Reading the interface of a minibinder and a DUF1320 family protein

The binder covers a stretch of helices and adjoining loops on a DUF1320 family protein from Geoanaerobacter pelophilus, where hydrophobic side chains lie among charged ones. It is a 92-residue minibinder that meets this surface with its second and third helices. Every structure here, like every gain, loss or tie, is computed rather than measured.

The target sequence: MPYCTIDDIKSKRIPEQTLIQLTDDQGLGQIDTAVVDGIISDADELIDGYIRERYELPLANVPGMLKTLSVDISVYNLYGRRPEFETPKAVNDKHGVALKILMSIQKGEIKLGIAGAVSPASTSSPARAKASTPTRIFTDDNLNRY

The starting binder: SLRRIEALMRRVAEDIAKVRRLMRRYPHKRRELEDLLRELDEIRRALEDLEREYLRRARRGDEEAEETIREILDYLIDRAYDIEREVYRLVQ

In silico complex, binder last:
Amino acid sequence: MPYCTIDDIKSKRIPEQTLIQLTDDQGLGQIDTAVVDGIISDADELIDGYIRERYELPLANVPGMLKTLSVDISVYNLYGRRPEFETPKAVNDKHGVALKILMSIQKGEIKLGIAGAVSPASTSSPARAKASTPTRIFTDDNLNRY
Amino acid sequence: SLRRIEALMRRVAEDIAKVRRLMRRYPHKRRELEDLLRELDEIRRALEDLEREYLRRARRGDEEAEETIREILDYLIDRAYDIEREVYRLVQ
Repeated sequence: MPYCTIDDIKSKRIPEQTLIQLTDDQGLGQIDTAVVDGIISDADELIDGYIRERYELPLANVPGMLKTLSVDISVYNLYGRRPEFETPKAVNDKHGVALKILMSIQKGEIKLGIAGAVSPASTSSPARAKASTPTRIFTDDNLNRY
Repeated sequence: SLRRIEALMRRVAEDIAKVRRLMRRYPHKRRELEDLLRELDEIRRALEDLEREYLRRARRGDEEAEETIREILDYLIDRAYDIEREVYRLVQ
């Protein structure tokens, strides 16, 4: 299951004309969806490489954070197909921060907020079963009434 | 800075409360608003993690870690603004 779609990329403010220019290798005047799908697949493989030691893959549901990261990495890679286009500063910056977020997830500093964290000592480890740790659930405004 | 993290946490909490009210007013948009609510809750939890990392590292004066935390915060701010715009669009 891909972490984002072509529609997600379009809603991130890439004009359709730009997406045609970045993908239309055959001059058909339209977005080459096979090119976009390949770019998304490559971005998702990179994301999986960062998260697979923390989360069981495939994910049952893709969190919005991963969708956003997949979009930002995919947009960066789409511009990379056309070296004659200068990659916008915002695209470069979001790609760089996306990688920093993935590194923070890999280190366990930021969590995706989904169940199923993977550990070598996982479900049978009583002391470590609480390592995914919602320690303030009971005493905060965390009764899930948001 | 910690002040900026706390400010976004308050804004996201206000956004969550607002979306819950809008779900009652616009029941035909409930599914879309529930998805946005879920994304806001993801941002809230990420901010809690970021605050924890900030407090842990600020005591060591780690300038490089503080810059990375600031960049991640700006990324989360941009996500929150995108969600707010989508909420506005859905209830037009």

Each design adds edits to the working design, the best binder so far, and is compared with it.

Arg20Tyr with Glu42Asp: keep or toss? Toss; predicted binding worsens greatly. Position 20 makes no lasting contact either way. Glu42, on the second helix, hydrogen-bonds to the backbone of target Gly64 and Met65. The shorter Asp reaches only Gly64, a plausible cost, and the binder shifts.

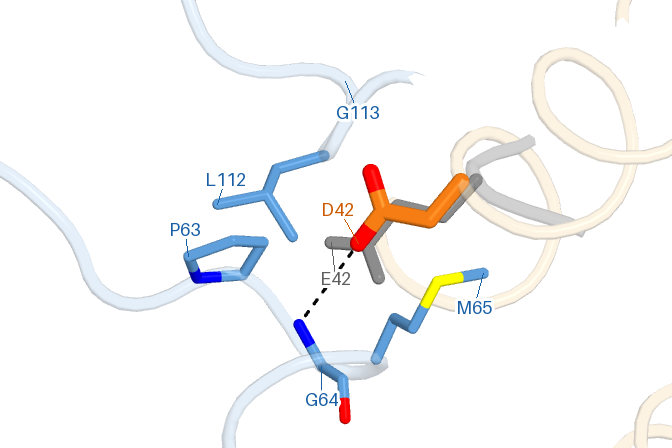
Glu42Asp near target Pro63, Gly64 and Met65, with the old side chain gray, the new one orange and target residues blue. In every panel, a dashed line is a polar contact in that particular model; the text counts only contacts that most of the models share.

How does Ile72Thr with Asp78Trp fare? Far worse in the prediction, with no dependable placement of the binder. On the third helix, Ile72 had rested against target Ile101 and Ile110, and Asp78 had paired with target Lys94. Losing either the hydrophobic contact or the charge could matter.

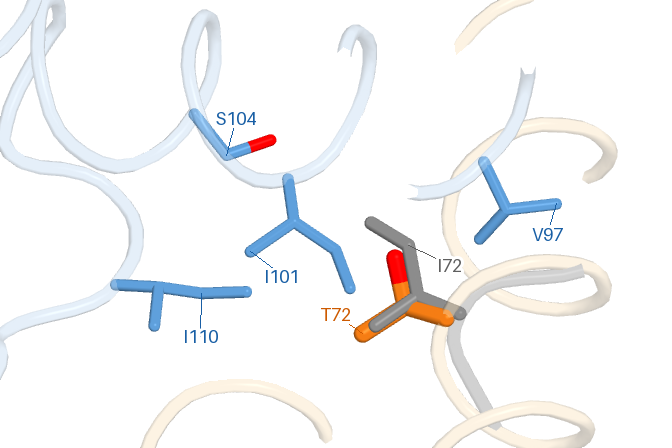
Ile72Thr, overlaid on the earlier pose, near target Ile101 and Ile110.

What verdict do Glu39Asp, Arg52Met and Glu71Met earn? Unfavourable; modelled binding goes down. Asp39 only grazes target Gly64, which Glu39 lay against. Met52 removes a positive charge near target Lys111 but adds no contact. Met71 still touches target Val97 and Lys100 but cannot form Glu71's salt bridge to that lysine, which may outweigh any relief.

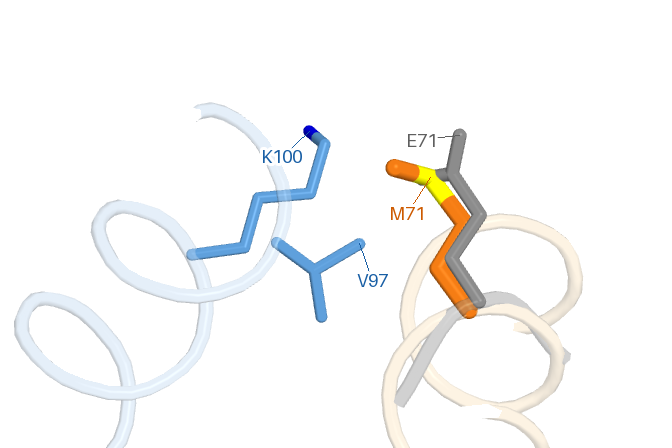
Glu71Met beside target Val97 and Lys100.

Keep or toss Arg31Asp, Glu42Lys and Asp49Lys? Toss; predicted binding falls sharply, and the binder's position becomes uncertain. Arg31 had no steady contact, but Glu42 and Asp49 bonded to target backbone, the latter at Lys111. Lysine cannot accept hydrogen bonds from backbone amides as a carboxylate can, a likely problem at both positions.

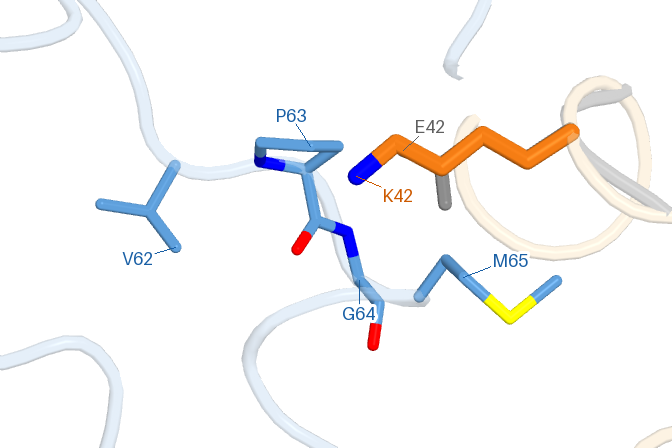
Glu42Lys, overlaid on the earlier pose, near target Pro63, Gly64 and Met65.

How do Ile16Thr and Arg79Ala compare with the working design? They are predicted to fare much worse. Arg79 lay against target Met65 and Thr68 and hydrogen-bonded to the threonine; alanine reaches neither. Position 16 is outside the interface, though a polar residue there might weaken the binder's fold.

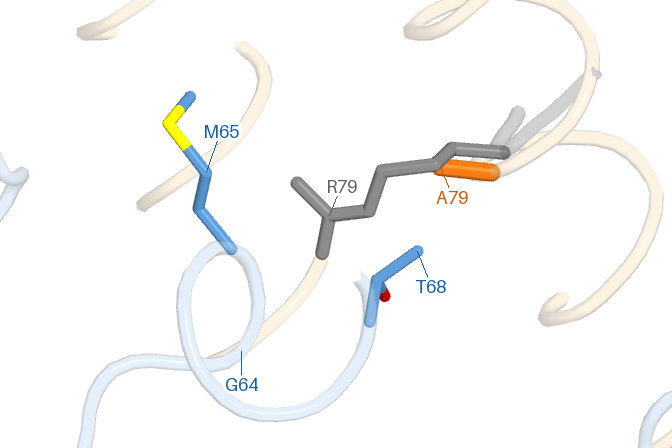
Arg79Ala near target Gly64, Met65 and Thr68.

What is the verdict on Arg44Lys, Glu48Ser and Glu53Gln? Favourable; computed binding goes up. Positions 44 and 48 have no lasting contacts before or after. Gln53 keeps Glu53's contact with target Glu109 without setting acid against acid. That relief may help, but the binder also shifts and no edit is isolated. All three enter the working design.

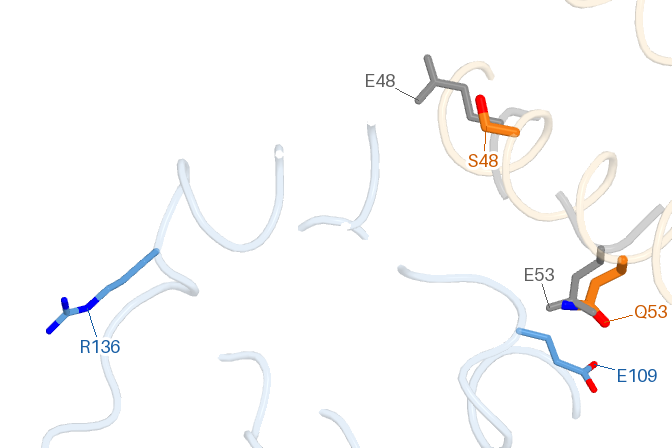
Glu53Gln and Glu48Ser, with target Glu109 and Arg136.

Glu42Asp with Thr68Lys: keep or toss? Toss; expected binding drops steeply. Asp42 again misses the target's Met65 backbone, and now also loses target Pro63. Binder Lys68 keeps the threonine's contact with target Lys100 and adds bonds to target Ser104 and Glu109, but approaches the like-charged target Lys107. New bonds do not guarantee a better design.

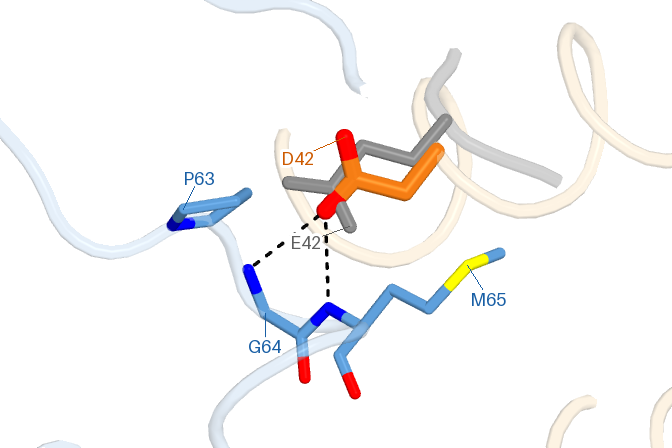
Glu42Asp beside target Pro63, Gly64 and Met65.

How do Arg57Gln, Glu71Gln and Ile72Leu fare? Far worse, by prediction. Leu72 retains the contacts with target Ile101 and Ile110. The glutamines, however, give up salt bridges to target Glu109 and Lys100, although Gln71 still hydrogen-bonds to the lysine. The lost charge pairs are the likelier cause.

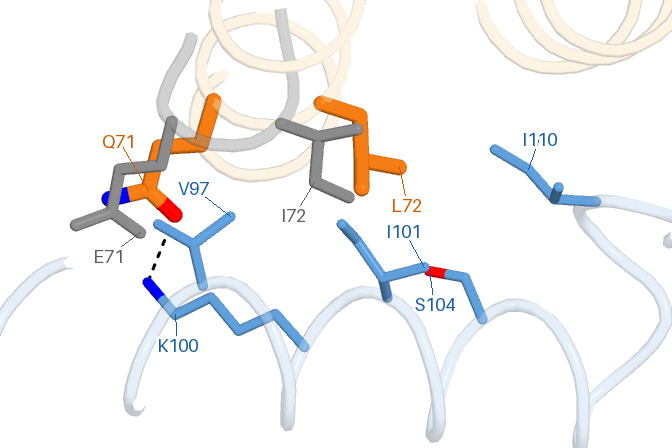
Ile72Leu and Glu71Gln near target Val97, Lys100, Ile101 and Ile110.

What verdict goes to Asp49Glu with Glu71Phe? Strongly unfavourable; the model no longer places the binder reliably. The longer Glu49 may overshoot the target's Lys111 backbone, and Phe71 has no charge to offer target Lys100.

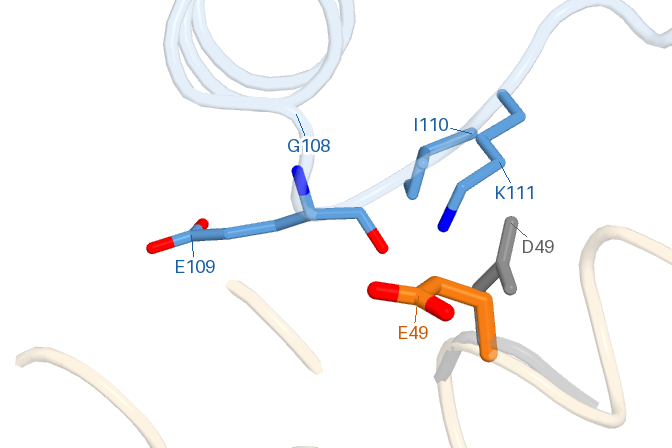
Asp49Glu, overlaid on the earlier pose, near target Ile110 and Lys111.

Keep or toss Arg45Asn, Ile72Val and Asp78Glu? Toss; predicted binding worsens. Asn45 loses a faint contact with target Gly113, while Glu78 preserves the salt bridge to target Lys94. The smaller Val72 touches target Ile101 but no longer Ile110, which may contribute.

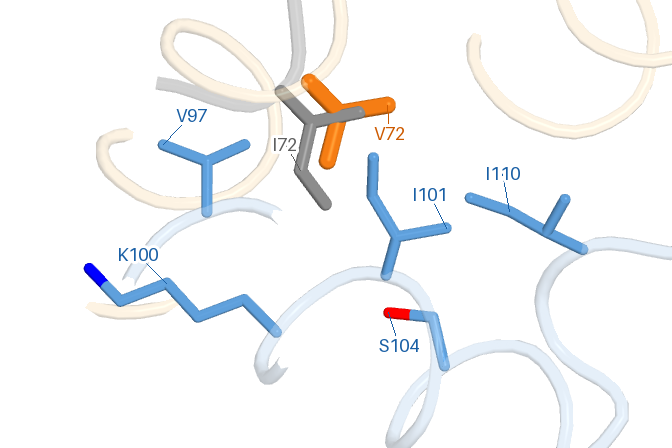
Ile72Val near target Ile101 and Ile110.

How do Asp49Glu, Ile72Thr and Arg79Lys fare together? Much worse in the model, which yields no trustworthy arrangement. The edits disturb residues that met target Lys111, Ile101 and Met65, respectively, so even these modest changes test three parts of the site at once, and blame cannot be assigned.

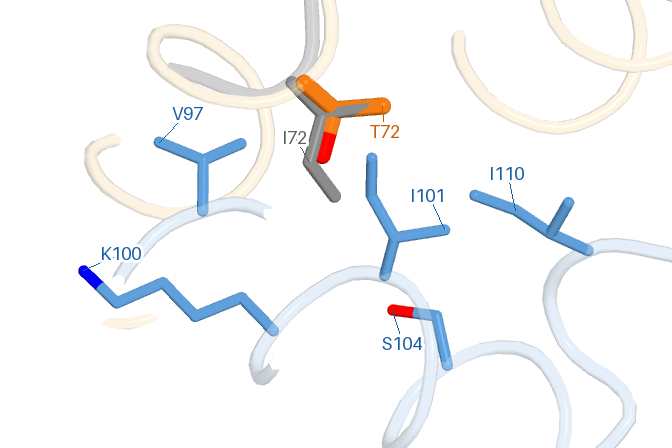
Ile72Thr, overlaid on the earlier pose, near target Ile101 and Ile110.

What is the verdict on Arg45Val, Asp49Ile and Asp78Gly? Very unfavourable for predicted binding, with the docking left unresolved. Arg45 only brushed the target, but Ile49 cannot hydrogen-bond through its side chain to target Lys111. Gly78 removes the partner of target Lys94 and may loosen the binder's helix.

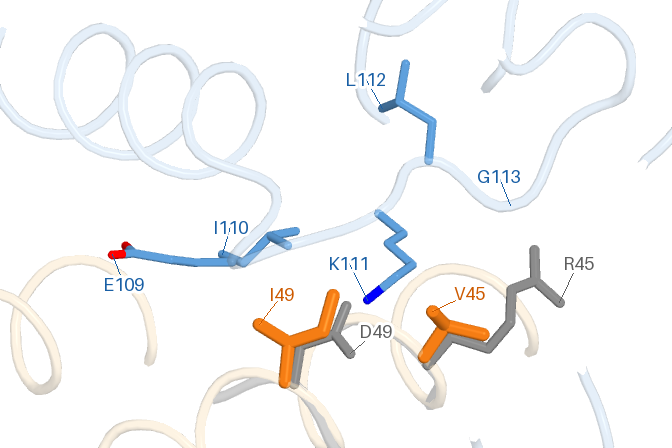
Asp49Ile and Arg45Val, overlaid on the earlier pose, near target Ile110, Lys111 and Gly113.

Ser48Glu with Gln53Leu: keep or toss? Toss; modelled binding weakens. Leu53 touches target Glu109 as glutamine did, position 48 still has no steady partner, and binder Asp49 even gains a salt bridge to target Lys111. The contacts do not explain this loss.

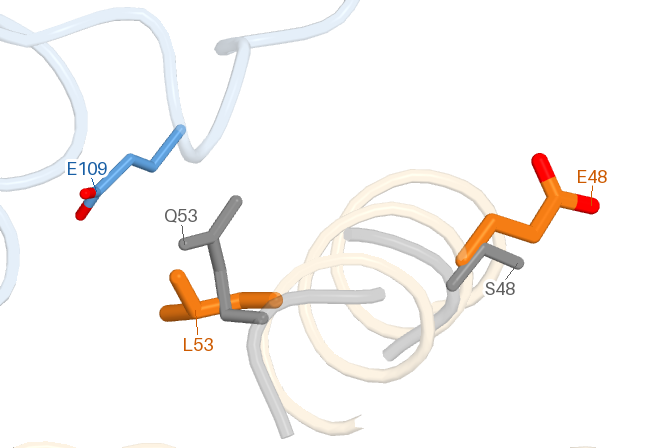
Gln53Leu and Ser48Glu, with target Glu109.

How does Glu42Lys with Arg79Ala fare? Far worse, with no credible predicted fit. Both original residues contacted target Met65, so reversing one charge and trimming the other side chain probably leaves that region poorly held.

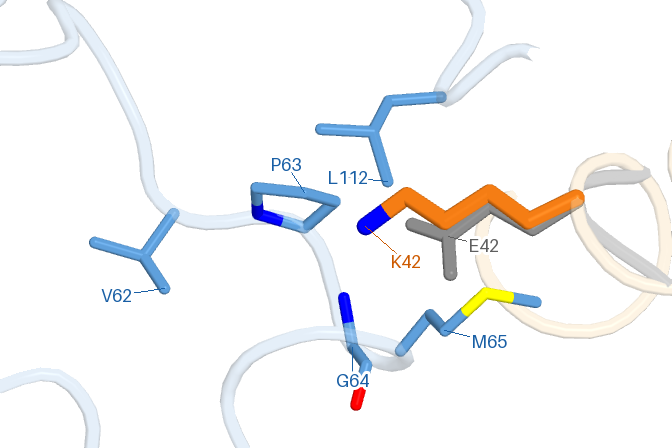
Glu42Lys, overlaid on the earlier pose, near target Pro63, Gly64 and Met65.

What verdict do Asp49Tyr and Arg57Phe earn? Unfavourable by a wide margin; the computed complex is unreliable. Tyrosine may be too bulky where Asp49 nestled against target Ile110 and Lys111, and phenylalanine cannot replace Arg57's salt bridge to target Glu109.

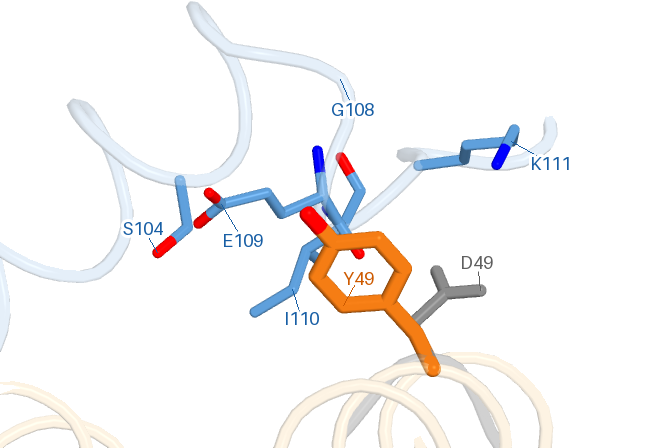
Asp49Tyr, overlaid on the earlier pose, near target Glu109, Ile110 and Lys111.

Keep or toss Asp49Ser, Gln53Arg and Asp78Glu? Toss; predicted binding is much poorer. Ser49 touches target Ile110 but loses the backbone bond to Lys111. Arg53 bonds to the target's Gly108 backbone, yet brings positive charge near that same lysine. Either could hurt, while Glu78 still pairs with target Lys94.

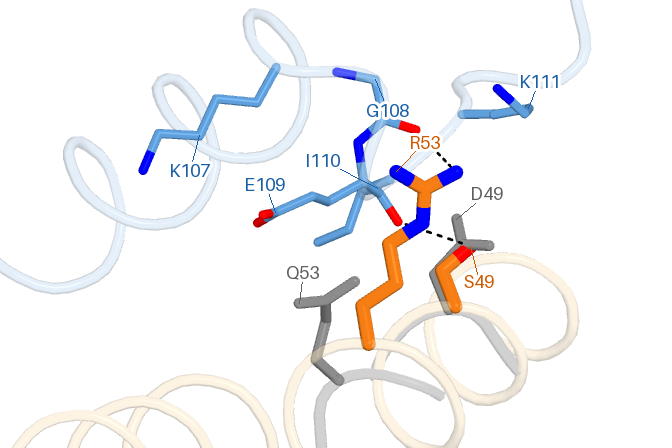
Asp49Ser and Gln53Arg near target Gly108, Glu109, Ile110 and Lys111, with the old binder overlaid on the new pose.

How does Lys44Arg with Arg79Trp fare? Better, the prediction says. Position 44 regains its starting residue and remains without steady contact. Trp79 lies against target Gly64 and Met65, where arginine touched Met65 and Thr68. As the binder resettles, its Glu39 pairs with target Lys67 and its Tyr75 bonds to the target's Thr68 backbone. A broad ring plausibly suits the surface that glycine leaves open, though the edit is not tested alone. Both edits join the working design.

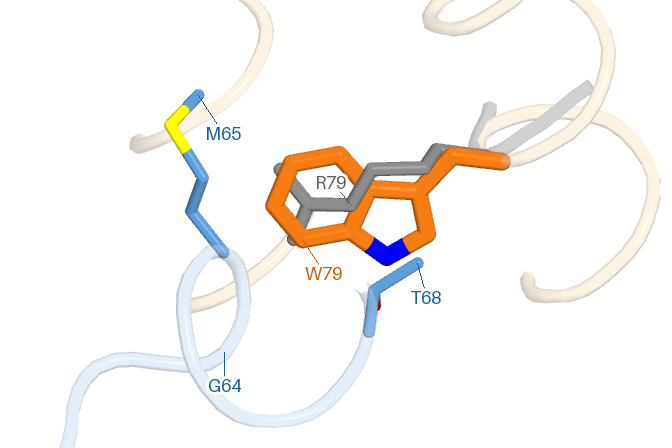
Arg79Trp beside target Gly64, Met65 and Thr68.

What is the verdict on Gln53Leu with Glu71Asp? Neutral; predicted binding is about flat, and the working design stays. Leu53 still touches target Glu109. Asp71 lies less closely along target Lys100 but keeps the salt bridge, suggesting that charge matters more than length here. Leucine's tolerability also hints that Ser48Glu contributed to the earlier loss.

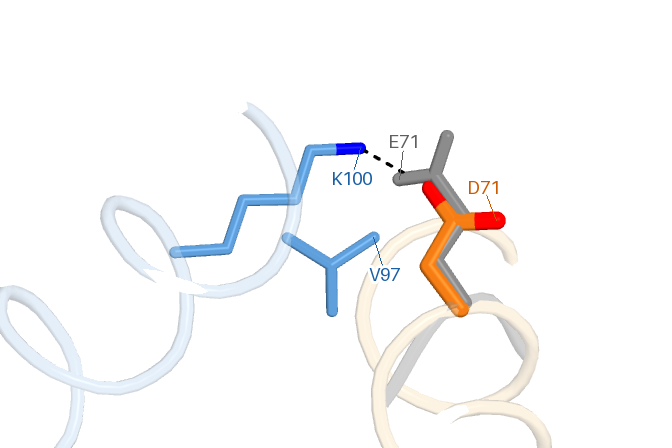
Glu71Asp beside target Val97 and Lys100.

Arg44Ala, Gln53Met and Ile72Glu: keep or toss? Either; modelled binding hardly changes, so the working design stands. Ala44 makes no lasting contact, and Met53 maintains the one with target Glu109. Glu72 loses target Ile110 but keeps Ile101 and hydrogen-bonds to target Ser104. That bond may compensate, so this position need not be strictly hydrophobic.

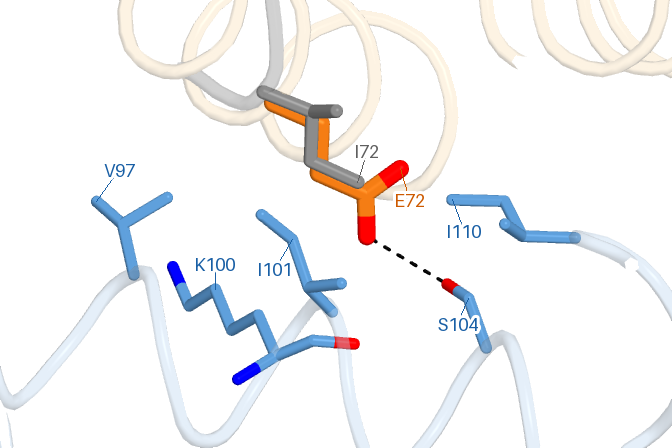
Ile72Glu near target Ile101, Ser104 and Ile110.

The best design overall carries Glu48Ser, Glu53Gln and Arg79Trp. It is predicted to bind far better than the start, with a confidently modelled interface.

Its sequence: SLRRIEALMRRVAEDIAKVRRLMRRYPHKRRELEDLLRELDEIRRALSDLERQYLRRARRGDEEAEETIREILDYLIDWAYDIEREVYRLVQ

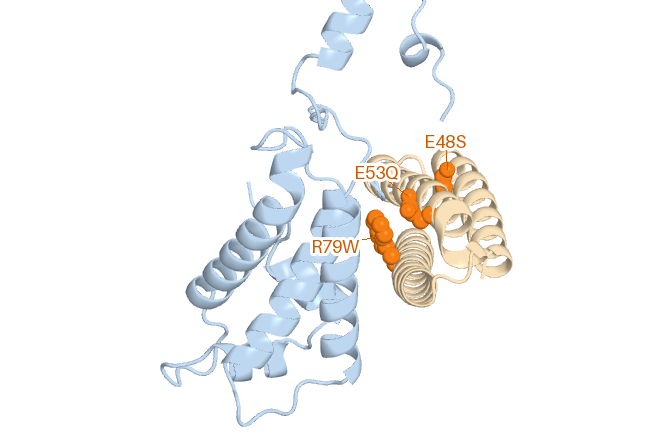
The final complex, with the target pale blue, the binder pale orange and side chains that differ from the start as orange spheres.

On the binder's second helix, the predictions favor Glu42 against the target's Gly64 and Met65 backbone, and Asp49 against its Lys111 backbone. Every design that changes either does far worse, even when the charge is preserved. They also favor an uncharged residue at 53 beside target Glu109, with Arg57 supplying the salt bridge.

On the third helix, they favor an acid at 71 for target Lys100, Asp78 for target Lys94, and tryptophan at 79 over target Gly64 and Met65. Position 72 does well with isoleucine against target Ile101, and can tolerate a glutamate that reaches target Ser104. Binder Tyr75 spans target Leu69, Val97 and Ile101 and bonds to target Asp72; it looks central but is never edited.

Since edits always come in groups, the warnings are inferences: avoid resizing or removing the acids at 42 and 49, shrinking 72 or 79, and giving up the salt bridges at 57, 71 and 78.